Engineer: The target is subunit E of an NAD(P)H-dependent oxidoreductase from Chloroflexota: MTSDQTLALEPDQERALQTLMRRYRGRGQSALLPMLHEVQAITGWVDEPTARAVAHTLGIPEIEVHNVLTFYTLFYTEPVGKRVIRVCNDIACVLAGNGELIQRLAEELGVDPETGGTSADSRFTLELHPCLGHCERAPFLMLDEEPMGPVAPDQVPDLLGGVS

The starting design is a 91-residue minibinder: MRGMSEEELMRIMEAAKRRLEERGHSEEFIRWWSRLMEETIRKMIGLESNIDLVEELIKKNGPSPELNRSLERSEANFRFAEREFRDLLEI

Folding the sequences together gives this model.
């Protein structure tokens, strides 16, 4: 279990990661998705130092790795055990009820509704995203990789308190 | 790939999935690939829908800094999703 944002790797995980990095050296953008898949299988989630190492290994900009990691919900960028709540803030989603959902989530978590953030107890991080691919289910959120909707704002306390 | 229906995109995905199976990729790899592709397709459809809505609002109410920013963001995100779709097809 980790309560901060830094990987703690066992020696065998570190060796596996180094072996993987050698295998991918110089392979460029087309290898990014397969490489991230293998990296996450070793590490459980991809922290910033690891994302930078992936970029340097492949010979691509760090921003490209960041963009891919944030685009797909299958890639975790937070420690194991921390729940990530993703909510769409595109205008279509806001008009369909996500605006009120974001406000209630921010209130319950004690974070900024304009930028999101991590709750004081570190159990949840609220992320605001462009379309998540489930607009027809608004008010809609993703809890880690699980789509949940419709979720009325008054259901938020129970969702945050009662979910395993 | 503006204007393509979800059904058309899913047909392209299924053809690509068959090619991965013919090449002998594992079931685990194909499931992983499929989840990424499905997410990409859903995002392309949703982003296009948001673009259409914002364009309609601009036509009805005139442009504003907020509407212009939303349109630019959705168009950029759609282009990113299109690139991801093509990259996944080339795996």
């Amino acid at each position: 279990m980790t309560s901060d944002q830094t990987l703690a790797l066992e020696p065998d995980q570190e060796r596996a990661l180094q072996t993987l990095m050698r295998r991918y050296r110089g392979r460029g953008q087309s290898a990014l998705l397969p490489m991230l898949h293998e990296v996450q299988a070793i590490t459980g989630w991809v922290d910033e130092p690891t994302a930078r190492a992936v970029a340097h290994t492949l010979g691509i900009p760090e921003i490209e790795v960041h963009n891919v990691l944030t685009f797909y919900t299958l890639f975790y960028t937070e420690p194991v055990g921390k729940r990530v709540i993703r909510v769409c803030n595109d205008i279509a989603c806001v008009l369909a009820g996500n605006g009120e959902l974001i406000q209630r989530l921010a209130e319950e978590l004690g974070v900024d509704p304009e930028t999101g953030g991590t709750s004081a107890d570190s159990r949840f991080t609220l992320e605001l995203h462009p379309c998540l691919g489930h607009c027809e289910r608004a008010p809609f959120l993703m809890l880690d990789e699980e789509p949940m909707g419709p979720v009325a704002p008054d259901q938020v306390p129970d969702l945050l308190g009662g979910v395993s | 790939m503006r204007g393509m229906s979800e059904e058309e995109l899913m047909r392209i995905m299924e053809a690509a999935k068959r090619r991965l199976e013919e090449r002998g990729h594992s079931e685990e790899f194909i499931r992983w690939w499929s989840r990424l592709m499905e997410e990409t397709i859903r995002k392309m459809i949703g982003l296009e829908s948001n673009i259409d809505l914002v364009e309609e609002l601009i036509k009805k109410n005139g442009p504003s800094p907020e509407l212009n920013r939303s349109l630019e963001r959705s168009e950029a995100n759609f282009r990113f999703a299109e690139r991801e779709f093509r990259d996944l097809l080339e795996i």

How does it sit?

Analyst: Its second helix runs from the target's Leu33 and His37, across the Phe71–Leu74 stretch, to Cys131 and Ala92. Its third returns past the target's Ile91, Asp90, Phe71 and Glu64. Every structure and binding outcome here is computed, not measured.

Engineer: Take p.Glu39His/p.Phe80Tyr. The binder's Glu39 hydrogen-bonds to the target's Thr73, and Phe80 rests on target Asn67, Val68 and Phe71. Is this variant a worse binder?

Analyst: Yes, it is predicted to bind far worse. His39 only grazes target Leu132, and Tyr80 trades its packing for a hydrogen bond to Phe71's backbone. Either loss could be responsible.

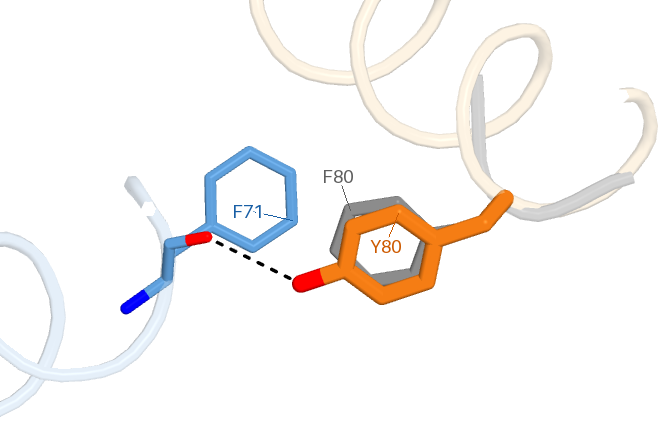
Position 80 in p.Phe80Tyr beside target Phe71, with the old binder laid onto the new pose; old side chains are gray, new ones orange and target residues blue. The close-ups each come from a single predicted structure, whose polar contacts are dashed; the discussion ignores those that don't recur across predictions.

Engineer: Might p.Glu39Tyr/p.Asn50Ser weaken binding? Besides Glu39's bonds, it involves Asn50's to the backbone of target Ile91 and Ala92.

Analyst: Yes, the prediction is a weaker binder. Tyr39 packs along target Phe71–Thr73 and bonds to Phe71's backbone, while the shorter Ser50 makes no lasting contact. Like histidine, tyrosine fails to keep the Thr73 bonds, which may matter.

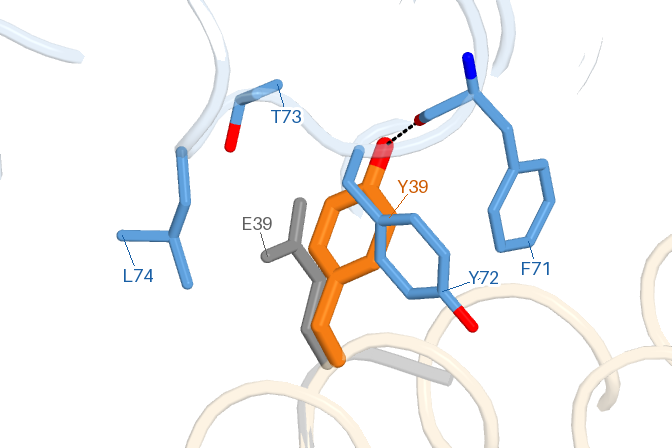
The p.Glu39Tyr site with target Phe71, Tyr72, Thr73 and Leu74.

Engineer: Suppose someone swaps in p.Ser74Tyr/p.Ala81Lys. Ser74 brushes target Asp90, and Ala81 sits against target Phe71. An upgrade?

Analyst: No, a large predicted downgrade. The binder has no reliable placement, so there are no new contacts to interpret. Both replacements are much bigger, making crowding plausible.

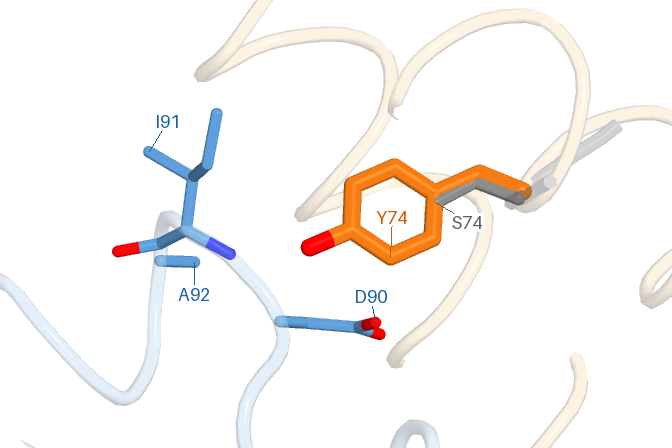
The p.Ser74Tyr site, with the variant laid onto the earlier design's pose, near target Asp90, Ile91 and Ala92.

Engineer: Arg42 lies on target Gly133 and His134; Glu84 packs against target Phe71 and Tyr72, hydrogen-bonding to the latter. Does p.Arg42Val/p.Glu84Gly represent an improvement?

Analyst: No, a predicted regression. Val42 keeps both neighbors, but Gly84 hardly reaches the target. I suspect the glycine, which removes a bonding side chain and tends to destabilize helices.

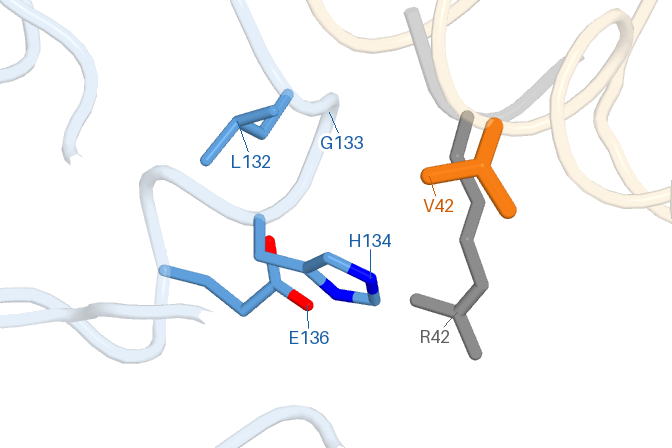
The p.Arg42Val site with target Leu132, Gly133, His134 and Glu136.

Engineer: Does p.Glu28Asp/p.Ser70Tyr improve binding? Glu28 hydrogen-bonds to target His37, and Ser70 touches target Ile91.

Analyst: Yes, it is predicted to, and this becomes the working design. Asp28 has no stable contact, while Tyr70 covers both Asp90 and Ile91. The ring's broader surface is the likelier explanation, though the mutations come together.

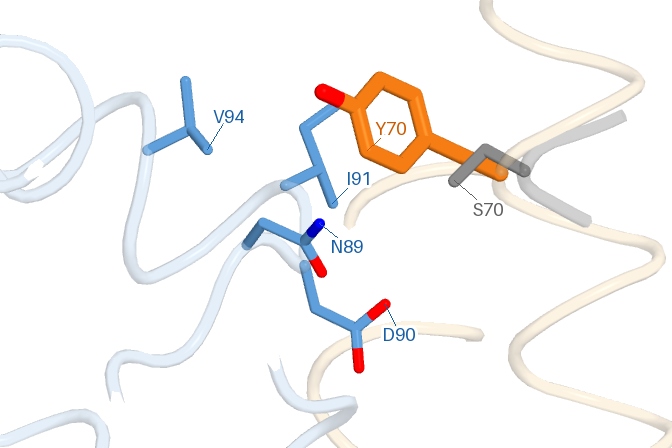
The p.Ser70Tyr site with target Asn89, Asp90, Ile91 and Val94.

Engineer: What happens if we go with p.Leu47Ile/p.Asn50Ile? Leu47 touches target Cys131, and Asn50 still bonds to the backbone of target Ile91 and Ala92.

Analyst: Predicted binding is roughly unchanged, so the working design stays. Ile47 keeps Cys131, and Ile50 packs against Asp90 and Cys131. Nonpolar contact may offset the lost hydrogen bonds.

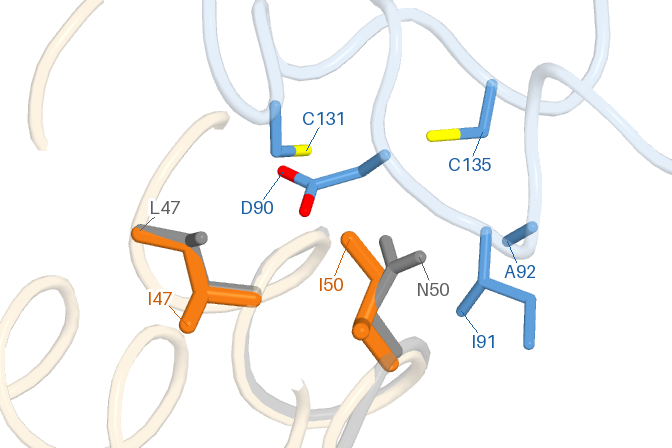
The p.Leu47Ile/p.Asn50Ile sites with target Asp90, Ile91, Ala92, Cys131 and Cys135.

Engineer: Tyr70 covers target Asp90 and Ile91, and Phe80 meets target Asn67, Val68 and Phe71. Is binding worse after p.Tyr70Leu/p.Phe80Trp?

Analyst: Yes, far worse in the prediction. Leu70 scarcely reaches Ile91, and Trp80 loses Val68, as Tyr80 does. That pocket may suit phenylalanine better than an enlarged ring.

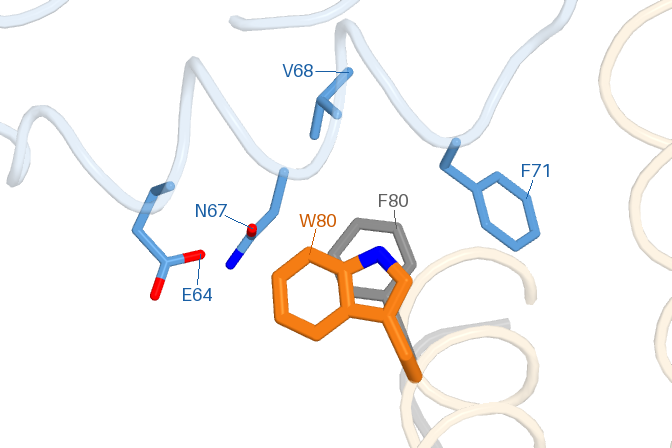
The p.Phe80Trp site with target Glu64, Asn67, Val68 and Phe71.

Engineer: I wonder whether p.Trp32Phe/p.Ser74Asp makes a weaker binder. Trp32 packs on target Leu33 and His37 and hydrogen-bonds to His37; Ser74 skims target Asp90.

Analyst: Not weaker; predicted stronger, in fact, and it is the new working design. Phe32 keeps both neighbors and adds target Phe75, while the binder's Asp28 picks up a bond to His37. Asp74 sits near the like-charged Asp90, which loses its salt bridge with the binder's Arg73. The phenylalanine's nonpolar fit probably outweighs that cost, but neither mutation appears alone.

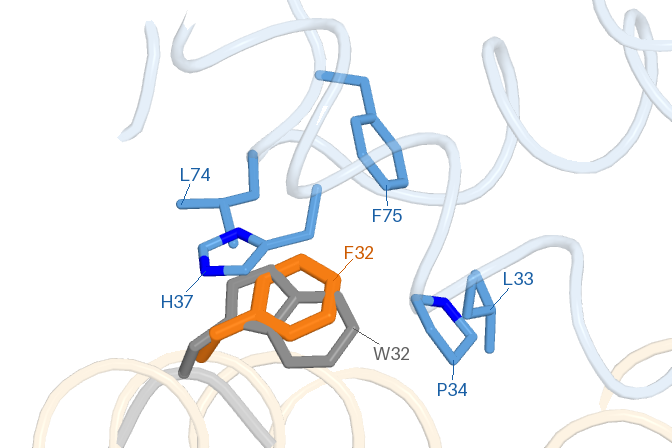
The p.Trp32Phe site with target Leu33, Pro34, His37, Leu74 and Phe75.

Engineer: Arg35 touches target Leu74 and forms a salt bridge with target Glu145; Thr40 now hydrogen-bonds to target Tyr72. Would p.Arg35Lys/p.Thr40Phe be an upgrade?

Analyst: No, a computed downgrade. Lys35 retains Leu74 but loses the salt bridge, and Phe40 exchanges the hydrogen bond for packing on target Phe71. Arginine's longer reach and threonine's hydroxyl could both matter.

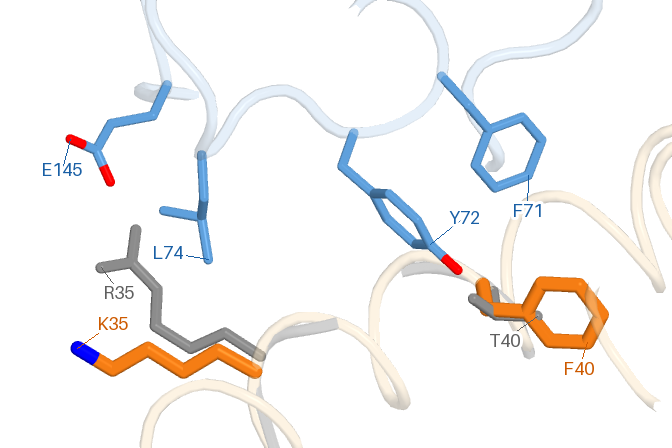
The p.Arg35Lys/p.Thr40Phe sites with target Phe71, Tyr72, Leu74 and Glu145.

Engineer: Is p.Thr40Leu/p.Tyr70Trp an improvement? It replaces the residue bonding to target Tyr72 and the ring over target Asp90 and Ile91.

Analyst: No, the models show a regression. Leu40 packs against Phe71 and Tyr72 but cannot supply that hydrogen bond, and Trp70 touches only Ile91. Extra bulk apparently makes up for neither loss.

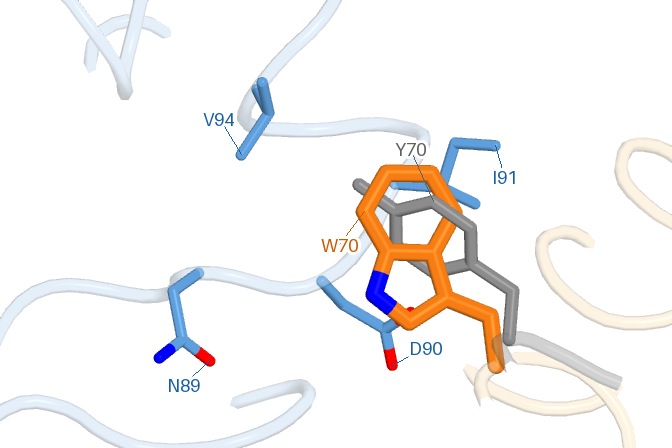
The p.Tyr70Trp site with target Asn89, Asp90, Ile91 and Val94.

Engineer: Does p.Thr40Tyr/p.Lys43Tyr improve binding? Thr40 bonds to target Tyr72, while Lys43 bonds to target Phe71's backbone and packs against Phe71 and Leu132.

Analyst: No, it makes predicted binding much worse. Tyr40 finds no consistent partner, and Tyr43 meets target Cys131 instead. Contacts also drop away at binder positions 28, 32 and 35, suggesting that the rings unseat the helix.

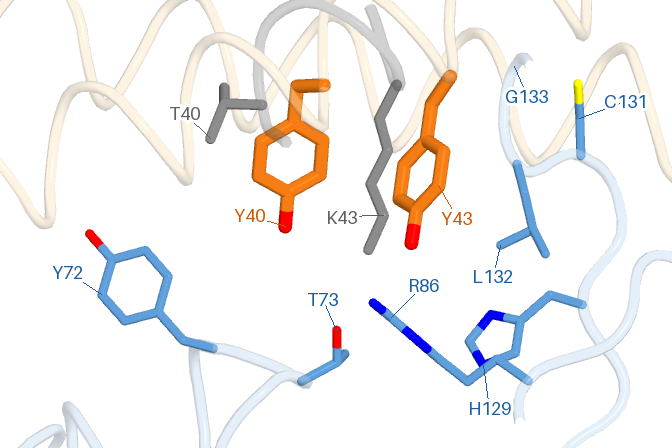
The p.Thr40Tyr/p.Lys43Tyr sites with target Tyr72, Thr73, Cys131, Leu132 and nearby residues.

Engineer: What happens with p.Phe29Leu/p.Tyr70His? The binder's Phe29 only brushes target His37, and Tyr70 spans target Asp90 and Ile91.

Analyst: Binding is expected to get weaker. Leu29 makes no dependable contact, and His70 keeps only Ile91. With so little interface at position 29, the smaller ring at 70 is the likelier cause.

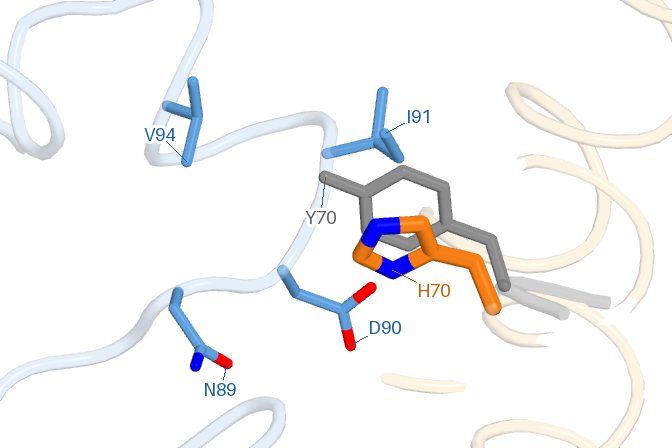
The p.Tyr70His site with target Asn89, Asp90, Ile91 and Val94.

Engineer: Phe32 contacts target Leu33, His37 and Phe75, and Leu36 contacts target Leu33, Tyr72 and Leu74. Is p.Phe32Asn/p.Leu36Tyr a worse binder than the working design?

Analyst: Yes, far worse by prediction. Asn32 keeps only His37. Tyr36 spreads onto His37 and Phe75, but the binder's Asp28, Glu39 and Arg42 each lose a contact. Polar asparagine probably suits this greasy patch poorly, and tyrosine may crowd it.

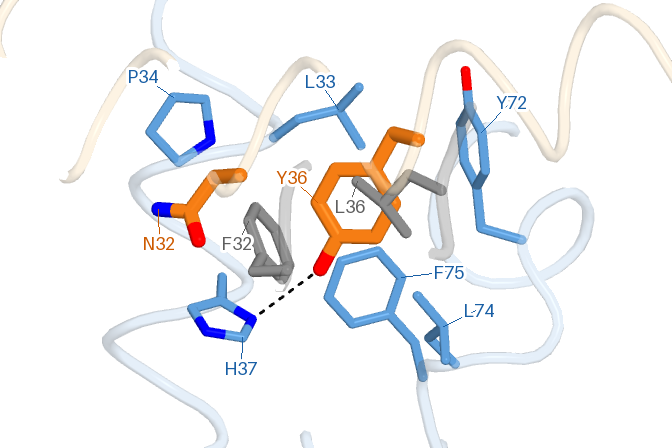
The p.Phe32Asn/p.Leu36Tyr sites with target Leu33, Pro34, His37, Tyr72, Leu74 and Phe75.

Engineer: Could you tell me whether p.Leu53Tyr/p.Glu84Lys weakens binding? Leu53 rests on target Ile91 and Ala92, and Glu84 on target Phe71 and Tyr72, bonding to Tyr72.

Analyst: Yes, it is modelled as weaker. Tyr53 swaps Ala92 for target Leu95, and Lys84 merely packs against Tyr72. Lysine, like glycine, cannot accept a hydrogen bond through its side chain, which may contribute.

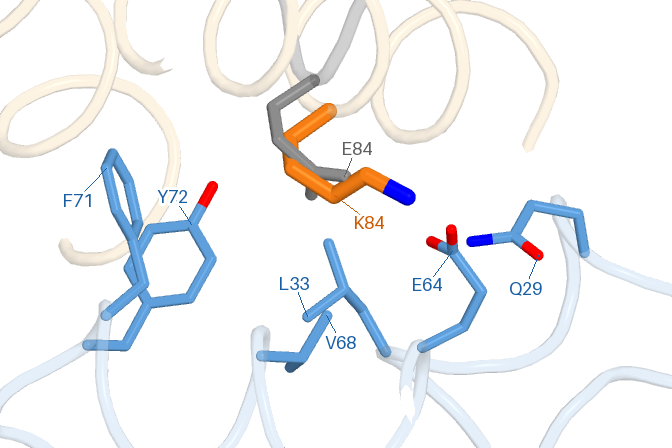
The p.Glu84Lys site with target Leu33, Glu64, Val68, Phe71 and Tyr72.

Engineer: Suppose we use p.Asp28Glu/p.Tyr70Ser, restoring two starting residues. Asp28 bonds to target His37, and Tyr70 covers target Asp90 and Ile91. An upgrade?

Analyst: No, a steep predicted downgrade. Glu28 keeps the His37 bond and adds packing, whereas Ser70 touches only Ile91. Even the return of the salt bridge between the binder's Arg73 and Asp90 does not compensate. That again points to tyrosine, without isolating it.

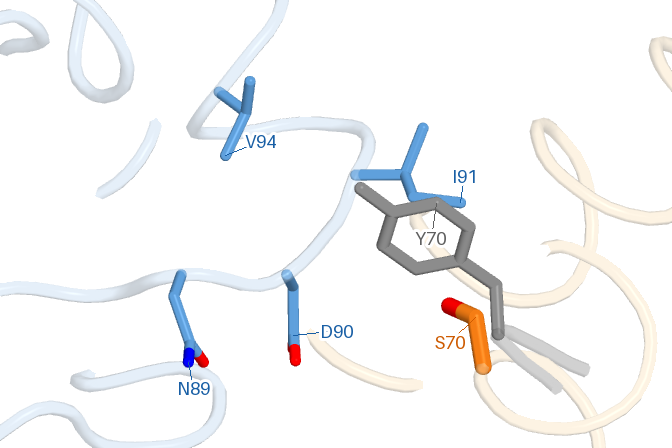
The p.Tyr70Ser site with target Asn89, Asp90, Ile91 and Val94.

Engineer: Leu36 sits among target Leu33, Tyr72 and Leu74, and Ala81 against target Phe71. Does p.Leu36Phe/p.Ala81Val represent an improvement?

Analyst: No, a large predicted regression. Phe36 adds target Val68 and Phe75, and Val81 keeps Phe71, but the binder's Glu84 loses its Phe71 contact and Tyr72 bond. The added bulk may push it out of place.

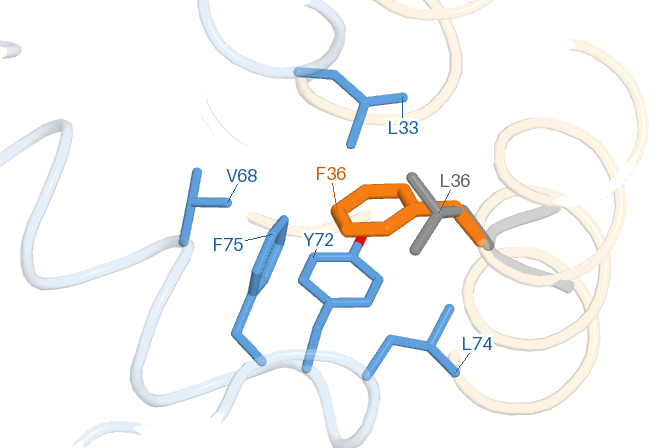
The p.Leu36Phe site with target Leu33, Val68, Tyr72, Leu74 and Phe75.

Engineer: Which design is best overall?

Analyst: The one carrying p.Glu28Asp/p.Trp32Phe/p.Ser70Tyr/p.Ser74Asp. It is predicted to bind far better than the start, with a confidently modelled interface.

Its sequence is: MRGMSEEELMRIMEAAKRRLEERGHSEDFIRFWSRLMEETIRKMIGLESNIDLVEELIKKNGPSPELNRYLERDEANFRFAEREFRDLLEI

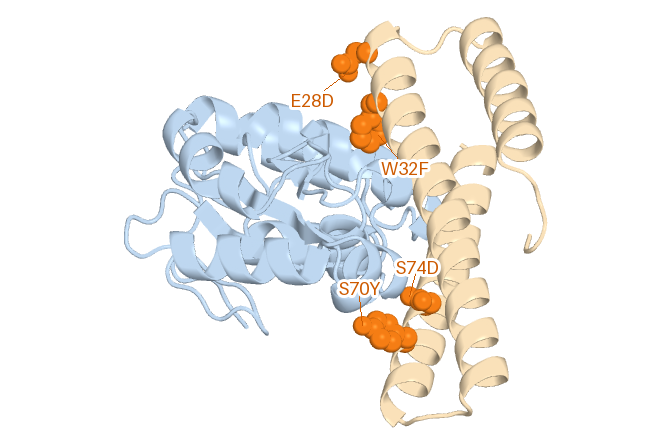
The whole final complex, with the target pale blue, the binder pale orange and side chains that differ from the start as orange spheres.

Engineer: So what does this target want from a binder?

Analyst: The predictions favor Phe32 and Leu36 on the nonpolar patch around the target's Leu33, Tyr70 across its Asp90 and Ile91, and Phe80 with a small Ala81 against its Phe71. They also favor keeping the binder's polar links: Arg35 to Glu145, Glu39 to Thr73, Thr40 and Glu84 to Tyr72, and Lys43 to Phe71's backbone. Binder positions 47 and 50 tolerate isoleucine together, and Asp74 is carried along with no clear benefit of its own.

The changes to avoid appear to be larger side chains at binder positions 36, 40, 80 and 81, a polar one at 32, and replacing Tyr70 or the bonding glutamates. Every variant pairs two mutations, so these preferences remain inferences, but extra contacts from a bigger residue often come at its neighbors' expense.